# Mutating a nanobody against an LprI-like protein

The target was a lysozyme inhibitor LprI-like N-terminal domain-containing protein from unclassified Hydrogenophilales, possibly one domain of the full protein.

Target sequence: MNKAAFFIVVVMAAAGAHADPCTTQKNTIEINECGRLTLAKKDKELNVAFQRLLKSLSFQEEGDVTDYEKVRFALREAQRNWVKYRDSDCSGKLALAGTATMRGAIYNGCLIEHTEQRTGELNKWAEN

Starting nanobody sequence: QVQLVESGGGSVQAGGSLRLSCAASGRTSDIYTMAWFRQAPGKERENVAVINLSIGYTYYAESVKGRFTISRDNAKNTVYLQMNSLKPEDTAVYYCAADEVTTVGLSPAEDYEYWGQGTQVTVSS

The site lay on the target's helices. The nanobody's CDR2 loop reached from target Arg36 across to Asp87 and Tyr107, CDR3 met target Asp43, Asn47 and Arg80, and CDR1 touched target Lys84. Residues are numbered sequentially along each chain, without an antibody numbering scheme.

All structures and outcomes here were computed, and none was tested experimentally. Each candidate was compared with the parent sequence, meaning the best design up to that point.

## CDR2 and the loops beside it

The first candidate was I55G+V101A. Binder Ile55 had rested against target Asp87, Tyr107 and Leu111, and binder Val101 against target Arg80. The pair was predicted to weaken binding, and no reliable complex emerged. Both mutations removed nonpolar surface, so either could have left a gap.

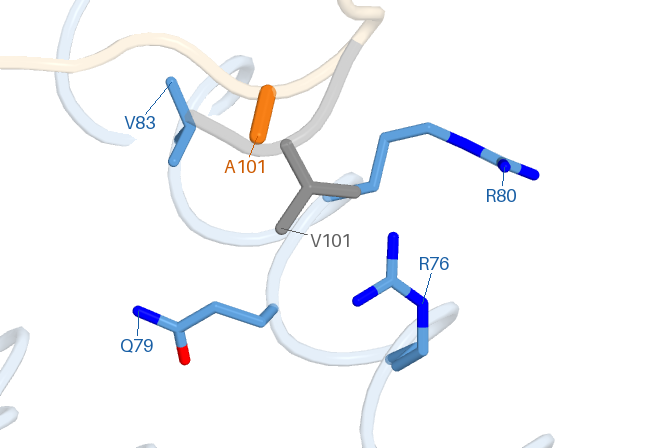
V101A overlaid on the parent's pose near target Gln79 and Arg80, with the old side chain gray, the new one orange and target residues blue. In every panel, a dashed line is a polar contact in that particular model; some don't hold up in repeat predictions, and the text doesn't count them.

D30E+Y57W enlarged two side chains. Binder Asp30 had formed a salt bridge with target Lys84, while binder Tyr57 lay among target Arg36, Leu39, Tyr107 and Asn108, hydrogen bonding to the last. This candidate was predicted to bind far worse, and its placement was uncertain. Glutamate kept the charge, but tryptophan's wider ring may have fitted the tyrosine site poorly.

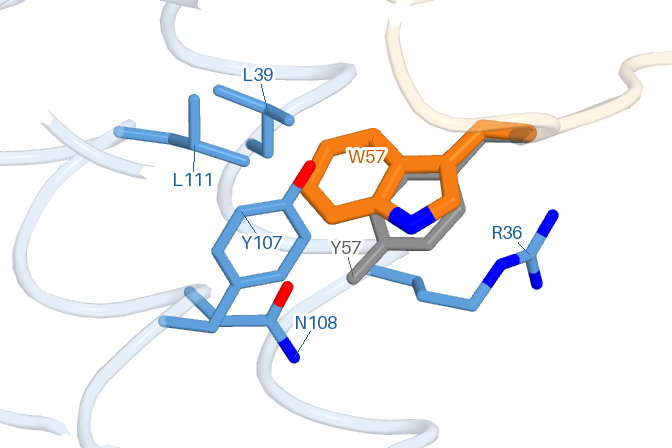
Y57W overlaid on the parent's pose among target Arg36, Leu39, Tyr107 and Asn108.

In I55L+T103Y, binder Ile55, beside target Tyr107 and Leu111, became its isomer, and binder Thr103, hydrogen bonded to target Asp43 and Asn47, became aromatic. Predicted binding fell sharply, leaving no dependable pose. A ring may have crowded the threonine's position, although leucine's different branching could also have mattered.

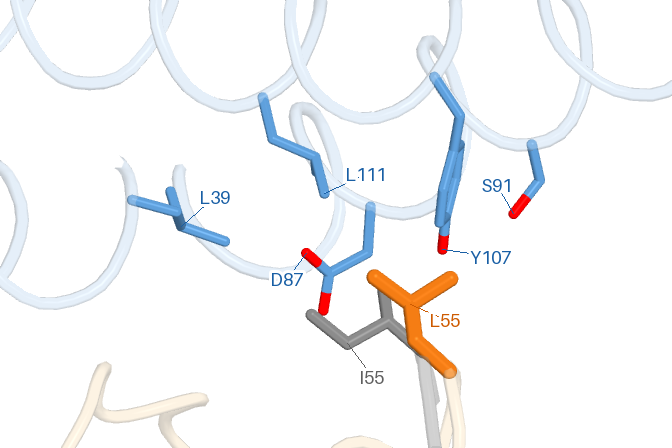
I55L overlaid on the parent's pose near target Asp87, Tyr107 and Leu111.

S54P alone replaced the binder serine that lay against target Asp87. It was predicted to diminish binding greatly, and the nanobody could not be placed with confidence. Proline lacks a backbone NH and restricts the chain, so it may have distorted CDR2.

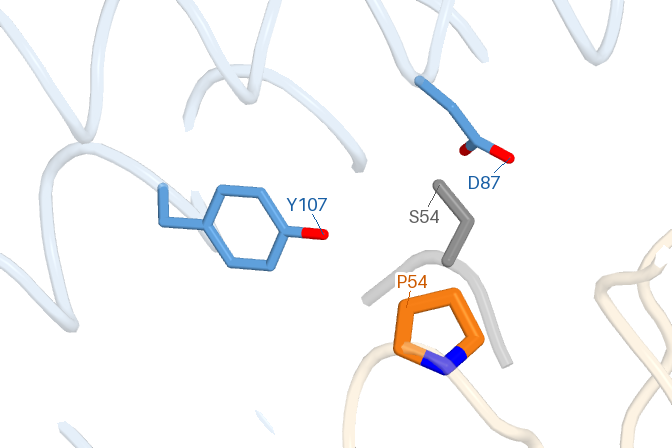
S54P beside target Asp87 and Tyr107.

Y59P+T103V altered binder Tyr59, which covered target Ala40, and binder Thr103, the partner of target Asp43 and Asn47. The result was far inferior by the score, with no trustworthy arrangement. Valine kept threonine's shape without its hydroxyl, while proline removed an aromatic ring and constrained the backbone. Either change was a plausible cause.

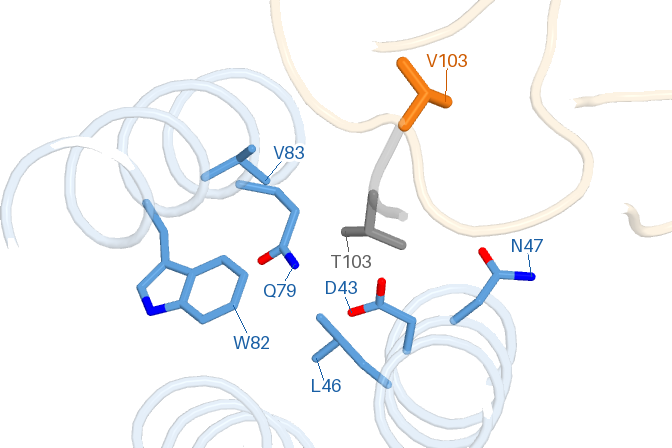
T103V near target Asp43, Leu46 and Asn47.

Y57H put a smaller ring in place of the binder tyrosine that touched target Leu39 and hydrogen bonded to Asn108. The candidate was predicted to bind worse, and its pose was unresolved. Histidine probably could not match both the reach and the nonpolar surface of tyrosine.

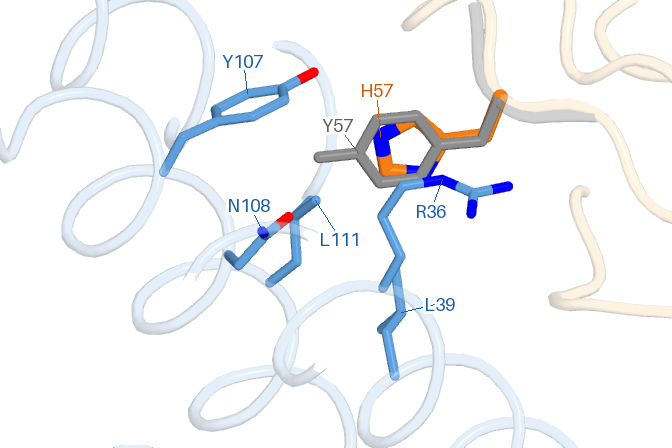
Y57H overlaid on the parent's pose near target Leu39, Tyr107 and Asn108.

## CDR3 and the contacts around it

S54G+D111L changed binder Ser54, next to target Asp87, and binder Asp111, which only grazed target Gln51. It was predicted to strengthen binding greatly and became the parent sequence. The new leucine settled against target Asn47 and Gln51, the glycine made scant contact with target Asp87, and binder Tyr32 gained contact with target Val83. Leucine probably covered the helix surface better than a short, charged aspartate, though this pair alone could not assign the credit.

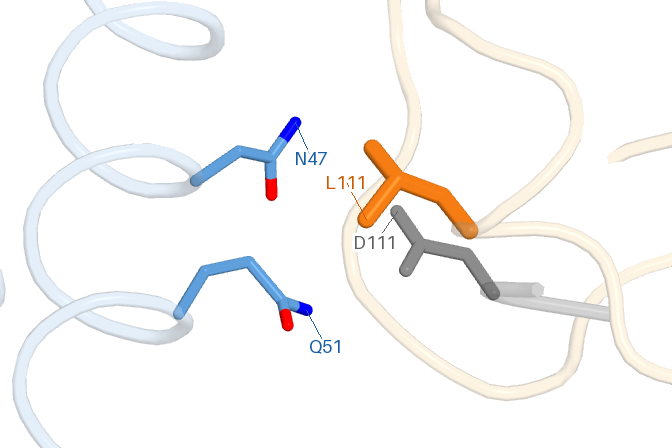
D111L beside target Asn47 and Gln51.

Next came Y59L+T103R. In the new parent, binder Tyr59 lay against target Arg36 and Ala40 and hydrogen bonded to the Arg36 backbone, while binder Thr103 only brushed target Asp43 and Asn47. A large loss of binding was predicted, without a credible pose. Leucine could not supply the side-chain hydrogen bond, and arginine may have been too long despite the acidic residue nearby.

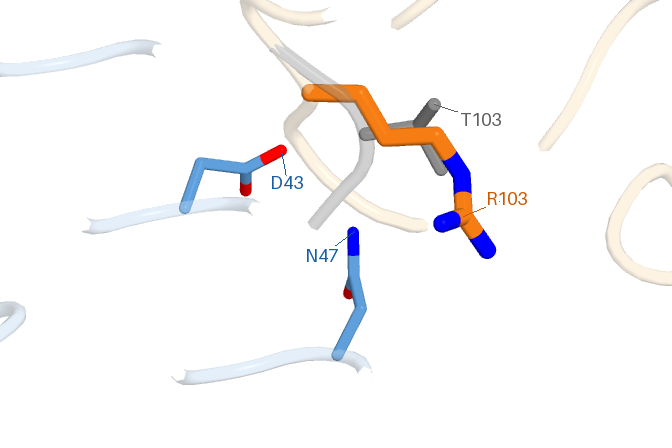
T103R overlaid on the parent's pose near target Asp43 and Asn47.

G54S+Y57I restored serine where binder Gly54 skimmed target Asp87, and replaced the binder Tyr57 ring lodged between target Arg36 and Tyr107. This combination was predicted to bind much worse and gave no reliable complex. Isoleucine offered neither a flat ring nor a hydroxyl for target Asn108, making it the likelier cause.

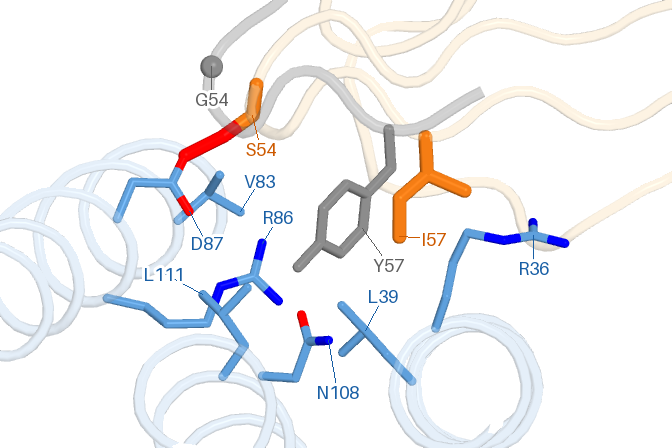
G54S+Y57I with target Arg36, Leu39, Asp87 and Asn108.

V101L+S107A lengthened binder Val101, then touching target Gln79, and trimmed binder Ser107, which had no persistent target contact. The candidate was predicted to boost binding, and both mutations were carried forward. Binder Leu101 reached target Phe50, Gln79 and Arg80, while binder Ala107 still made no lasting contact. Binder Glu100 lost its close packing with target Arg80. Leucine's reach to the phenylalanine ring was a plausible source of the gain, but it was not tested alone.

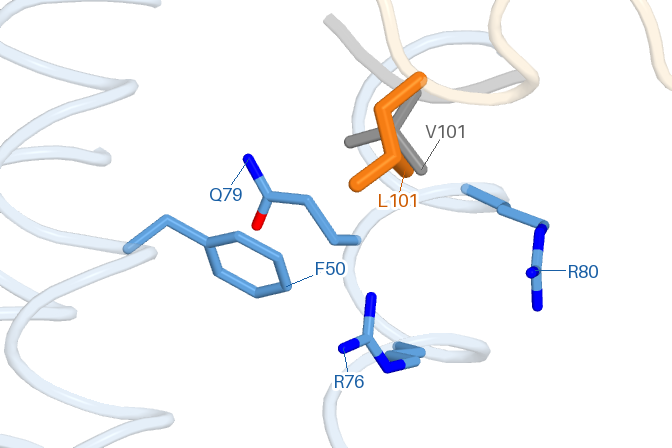
V101L among target Phe50, Arg76, Gln79 and Arg80.

Y57F+E100P removed the hydroxyl from binder Tyr57, hydrogen bonded to target Asn108, and the charge from binder Glu100, still salt bridged to target Arg80. By the score it was much inferior, and its position on the target was uncertain. Two polar interactions were given up and a proline entered CDR3, so the hydroxyl's own worth remained unknown.

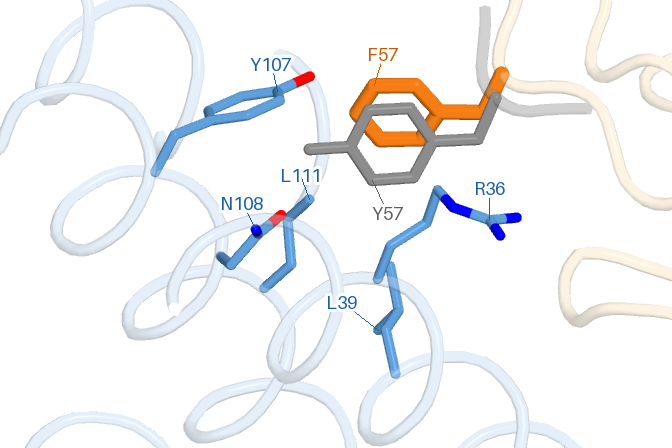
Y57F overlaid on the parent's pose near target Arg36, Tyr107 and Asn108.

T103A+G105L concerned two lightly engaged binder residues: Thr103, near target Asp43 and Asn47, and Gly105, near target Ala40 and Asp43. The pair was predicted to weaken binding severely, with no dependable pose. Such faint contacts did not explain the loss. Leucine may have lacked room, or the loop may have needed glycine's flexibility or threonine's hydroxyl.

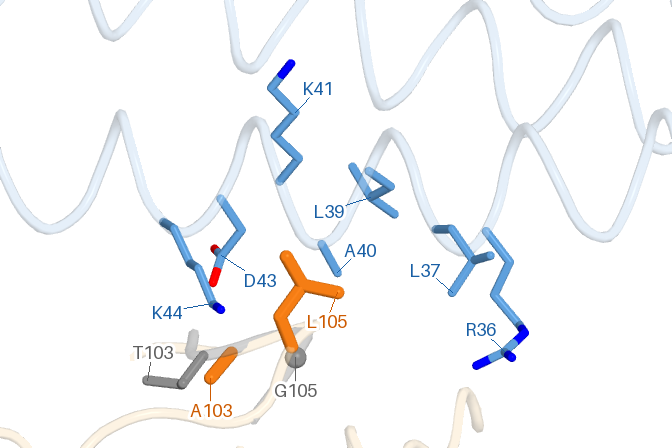
T103A+G105L overlaid on the parent's pose near target Ala40, Asp43 and Lys44.

## The surfaces around target Asp87 and Asn47

G54S was then made by itself, at the binder glycine that hardly met target Asp87. It was predicted to bind better and became the parent sequence. The serine hydrogen bonded to target Asp87, as did binder Tyr32. Binder Ile55 also gained contact with target Tyr107, and binder Thr102 a hydrogen bond to target Asn47. A small donor evidently suited the carboxylate. In hindsight, this pointed to D111L as the useful half of S54G+D111L, and to Y57I as the costly half of G54S+Y57I.

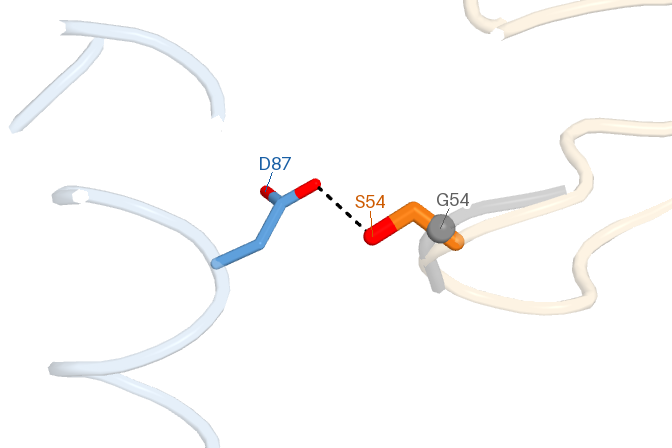
G54S beside target Asp87.

Y32R+L106F followed. Binder Tyr32 had lain on target Val83 and Asp87 and hydrogen bonded to Arg86 and Asp87, whereas binder Leu106 just reached target Lys44. The mutations were predicted to diminish binding. The arginine touched target Val83 and Lys84 but kept neither hydrogen bond, and the phenylalanine found no stable partner. Binder Asp30 gained a salt bridge to target Lys84, which apparently did not make up for the losses.

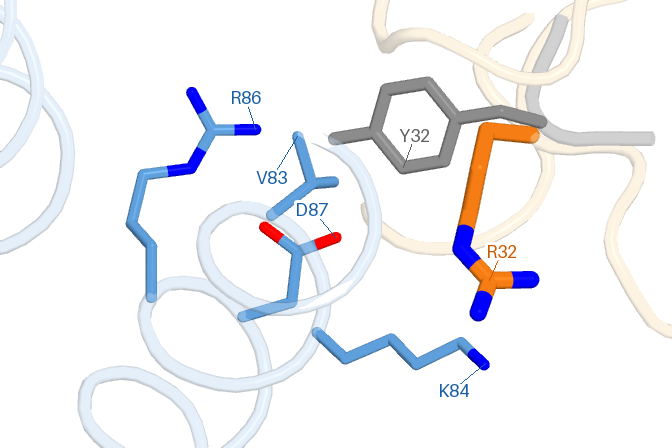
Y32R near target Val83, Lys84, Arg86 and Asp87.

L101V+T102K shortened binder Leu101, which touched target Phe50 and Arg80, and replaced binder Thr102. That threonine nestled among target Leu46, Gln79, Trp82 and Val83 and hydrogen bonded to Asn47 through both backbone and side chain. Much weaker binding was predicted. The valine met target Gln79 and Arg80, and the lysine only Phe50. Binder Tyr32 and Tyr59 each lost a hydrogen bond, and binder Ile55 left target Leu111. A long, charged lysine probably could not occupy the threonine's snug pocket, disturbing the wider interface.

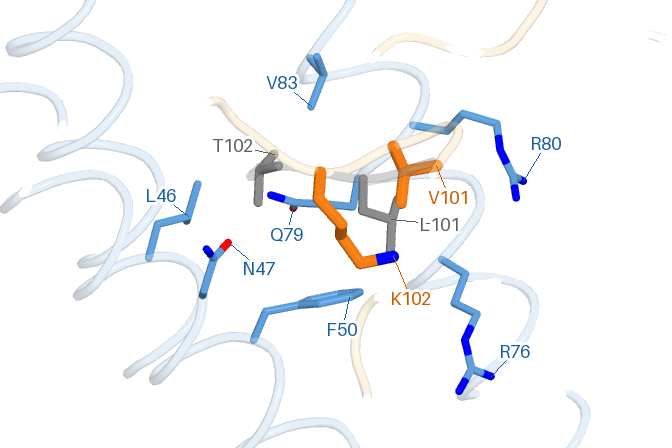
L101V+T102K near target Leu46, Asn47, Phe50 and Gln79.

Y32S+Y59L exchanged two binder tyrosines, one hydrogen bonded to target Arg86 and Asp87, the other to the backbone of target Arg36. This candidate was far inferior by the score and could not be positioned reliably. Serine was probably too short to stand in for tyrosine, and leucine had no hydroxyl.

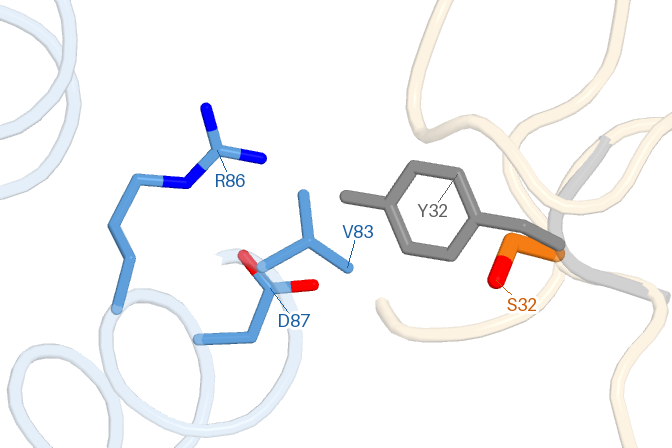
Y32S overlaid on the parent's pose near target Val83, Arg86 and Asp87.

Y59N+L111Y replaced binder Tyr59, set against target Arg36 and Ala40, and binder Leu111, set against target Asn47 and Gln51. It was predicted to bind far worse. The asparagine only grazed target Arg36, Leu37 and Ala40, and the new tyrosine retained Asn47 alone. Binder Thr103 gained a hydrogen bond to target Asp43, but binder Tyr32 and Thr102 each lost one, and binder Ile55 lost contact with target Leu111. Poorer coverage at both mutated positions may have loosened the whole fit.

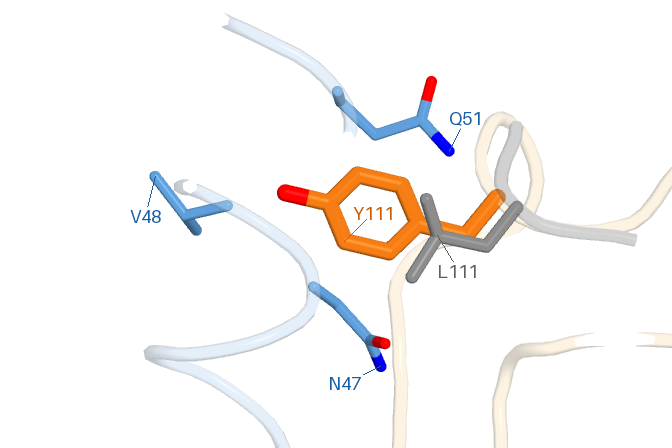
L111Y beside target Asn47, Val48 and Gln51.

## The interface as a whole

The best design was the parent sequence left by the single G54S mutation. It differed from the start by V101L+S107A+D111L, had a confidently modelled interface and was predicted to bind far better.

Final nanobody sequence: QVQLVESGGGSVQAGGSLRLSCAASGRTSDIYTMAWFRQAPGKERENVAVINLSIGYTYYAESVKGRFTISRDNAKNTVYLQMNSLKPEDTAVYYCAADELTTVGLAPAELYEYWGQGTQVTVSS

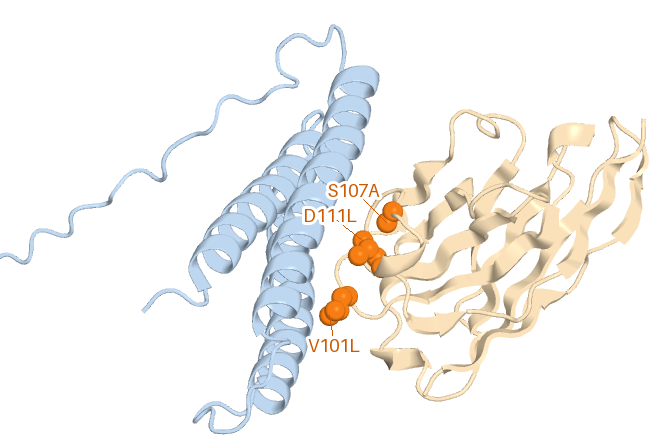
The final complex, with the target pale blue, the binder pale orange and side chains that differ from the start as orange spheres.

In CDR1 and CDR2, the predictions favored tyrosines that combined broad contact with hydrogen bonding: binder Tyr32 at target Arg86 and Asp87, Tyr57 at target Asn108, and Tyr59 at the target Arg36 backbone. Every candidate replacing one of them fared worse, though only Y57H did so without a second mutation. Binder position 54 was best served by serine, a small donor for target Asp87, and Ile55 supplied nonpolar contact with target Tyr107 and Leu111.

In CDR3, the predictions favored medium-sized aliphatic side chains, with leucine at binder position 101 against target Phe50 and Arg80, and at 111 against target Asn47 and Gln51. Binder Thr102, small and polar, fitted the pocket by target Leu46 and Trp82, while binder Val104 lay against target Leu39 and bonded to Asp43 through its backbone. Acidic binder residues, Asp30 in the final model, paired with target Arg80.

The predictions argued against proline at binder position 54 and, less firmly because the mutations came in pairs, against proline at 59 or 100, replacement of Thr103, and bulky side chains at 102 or 105.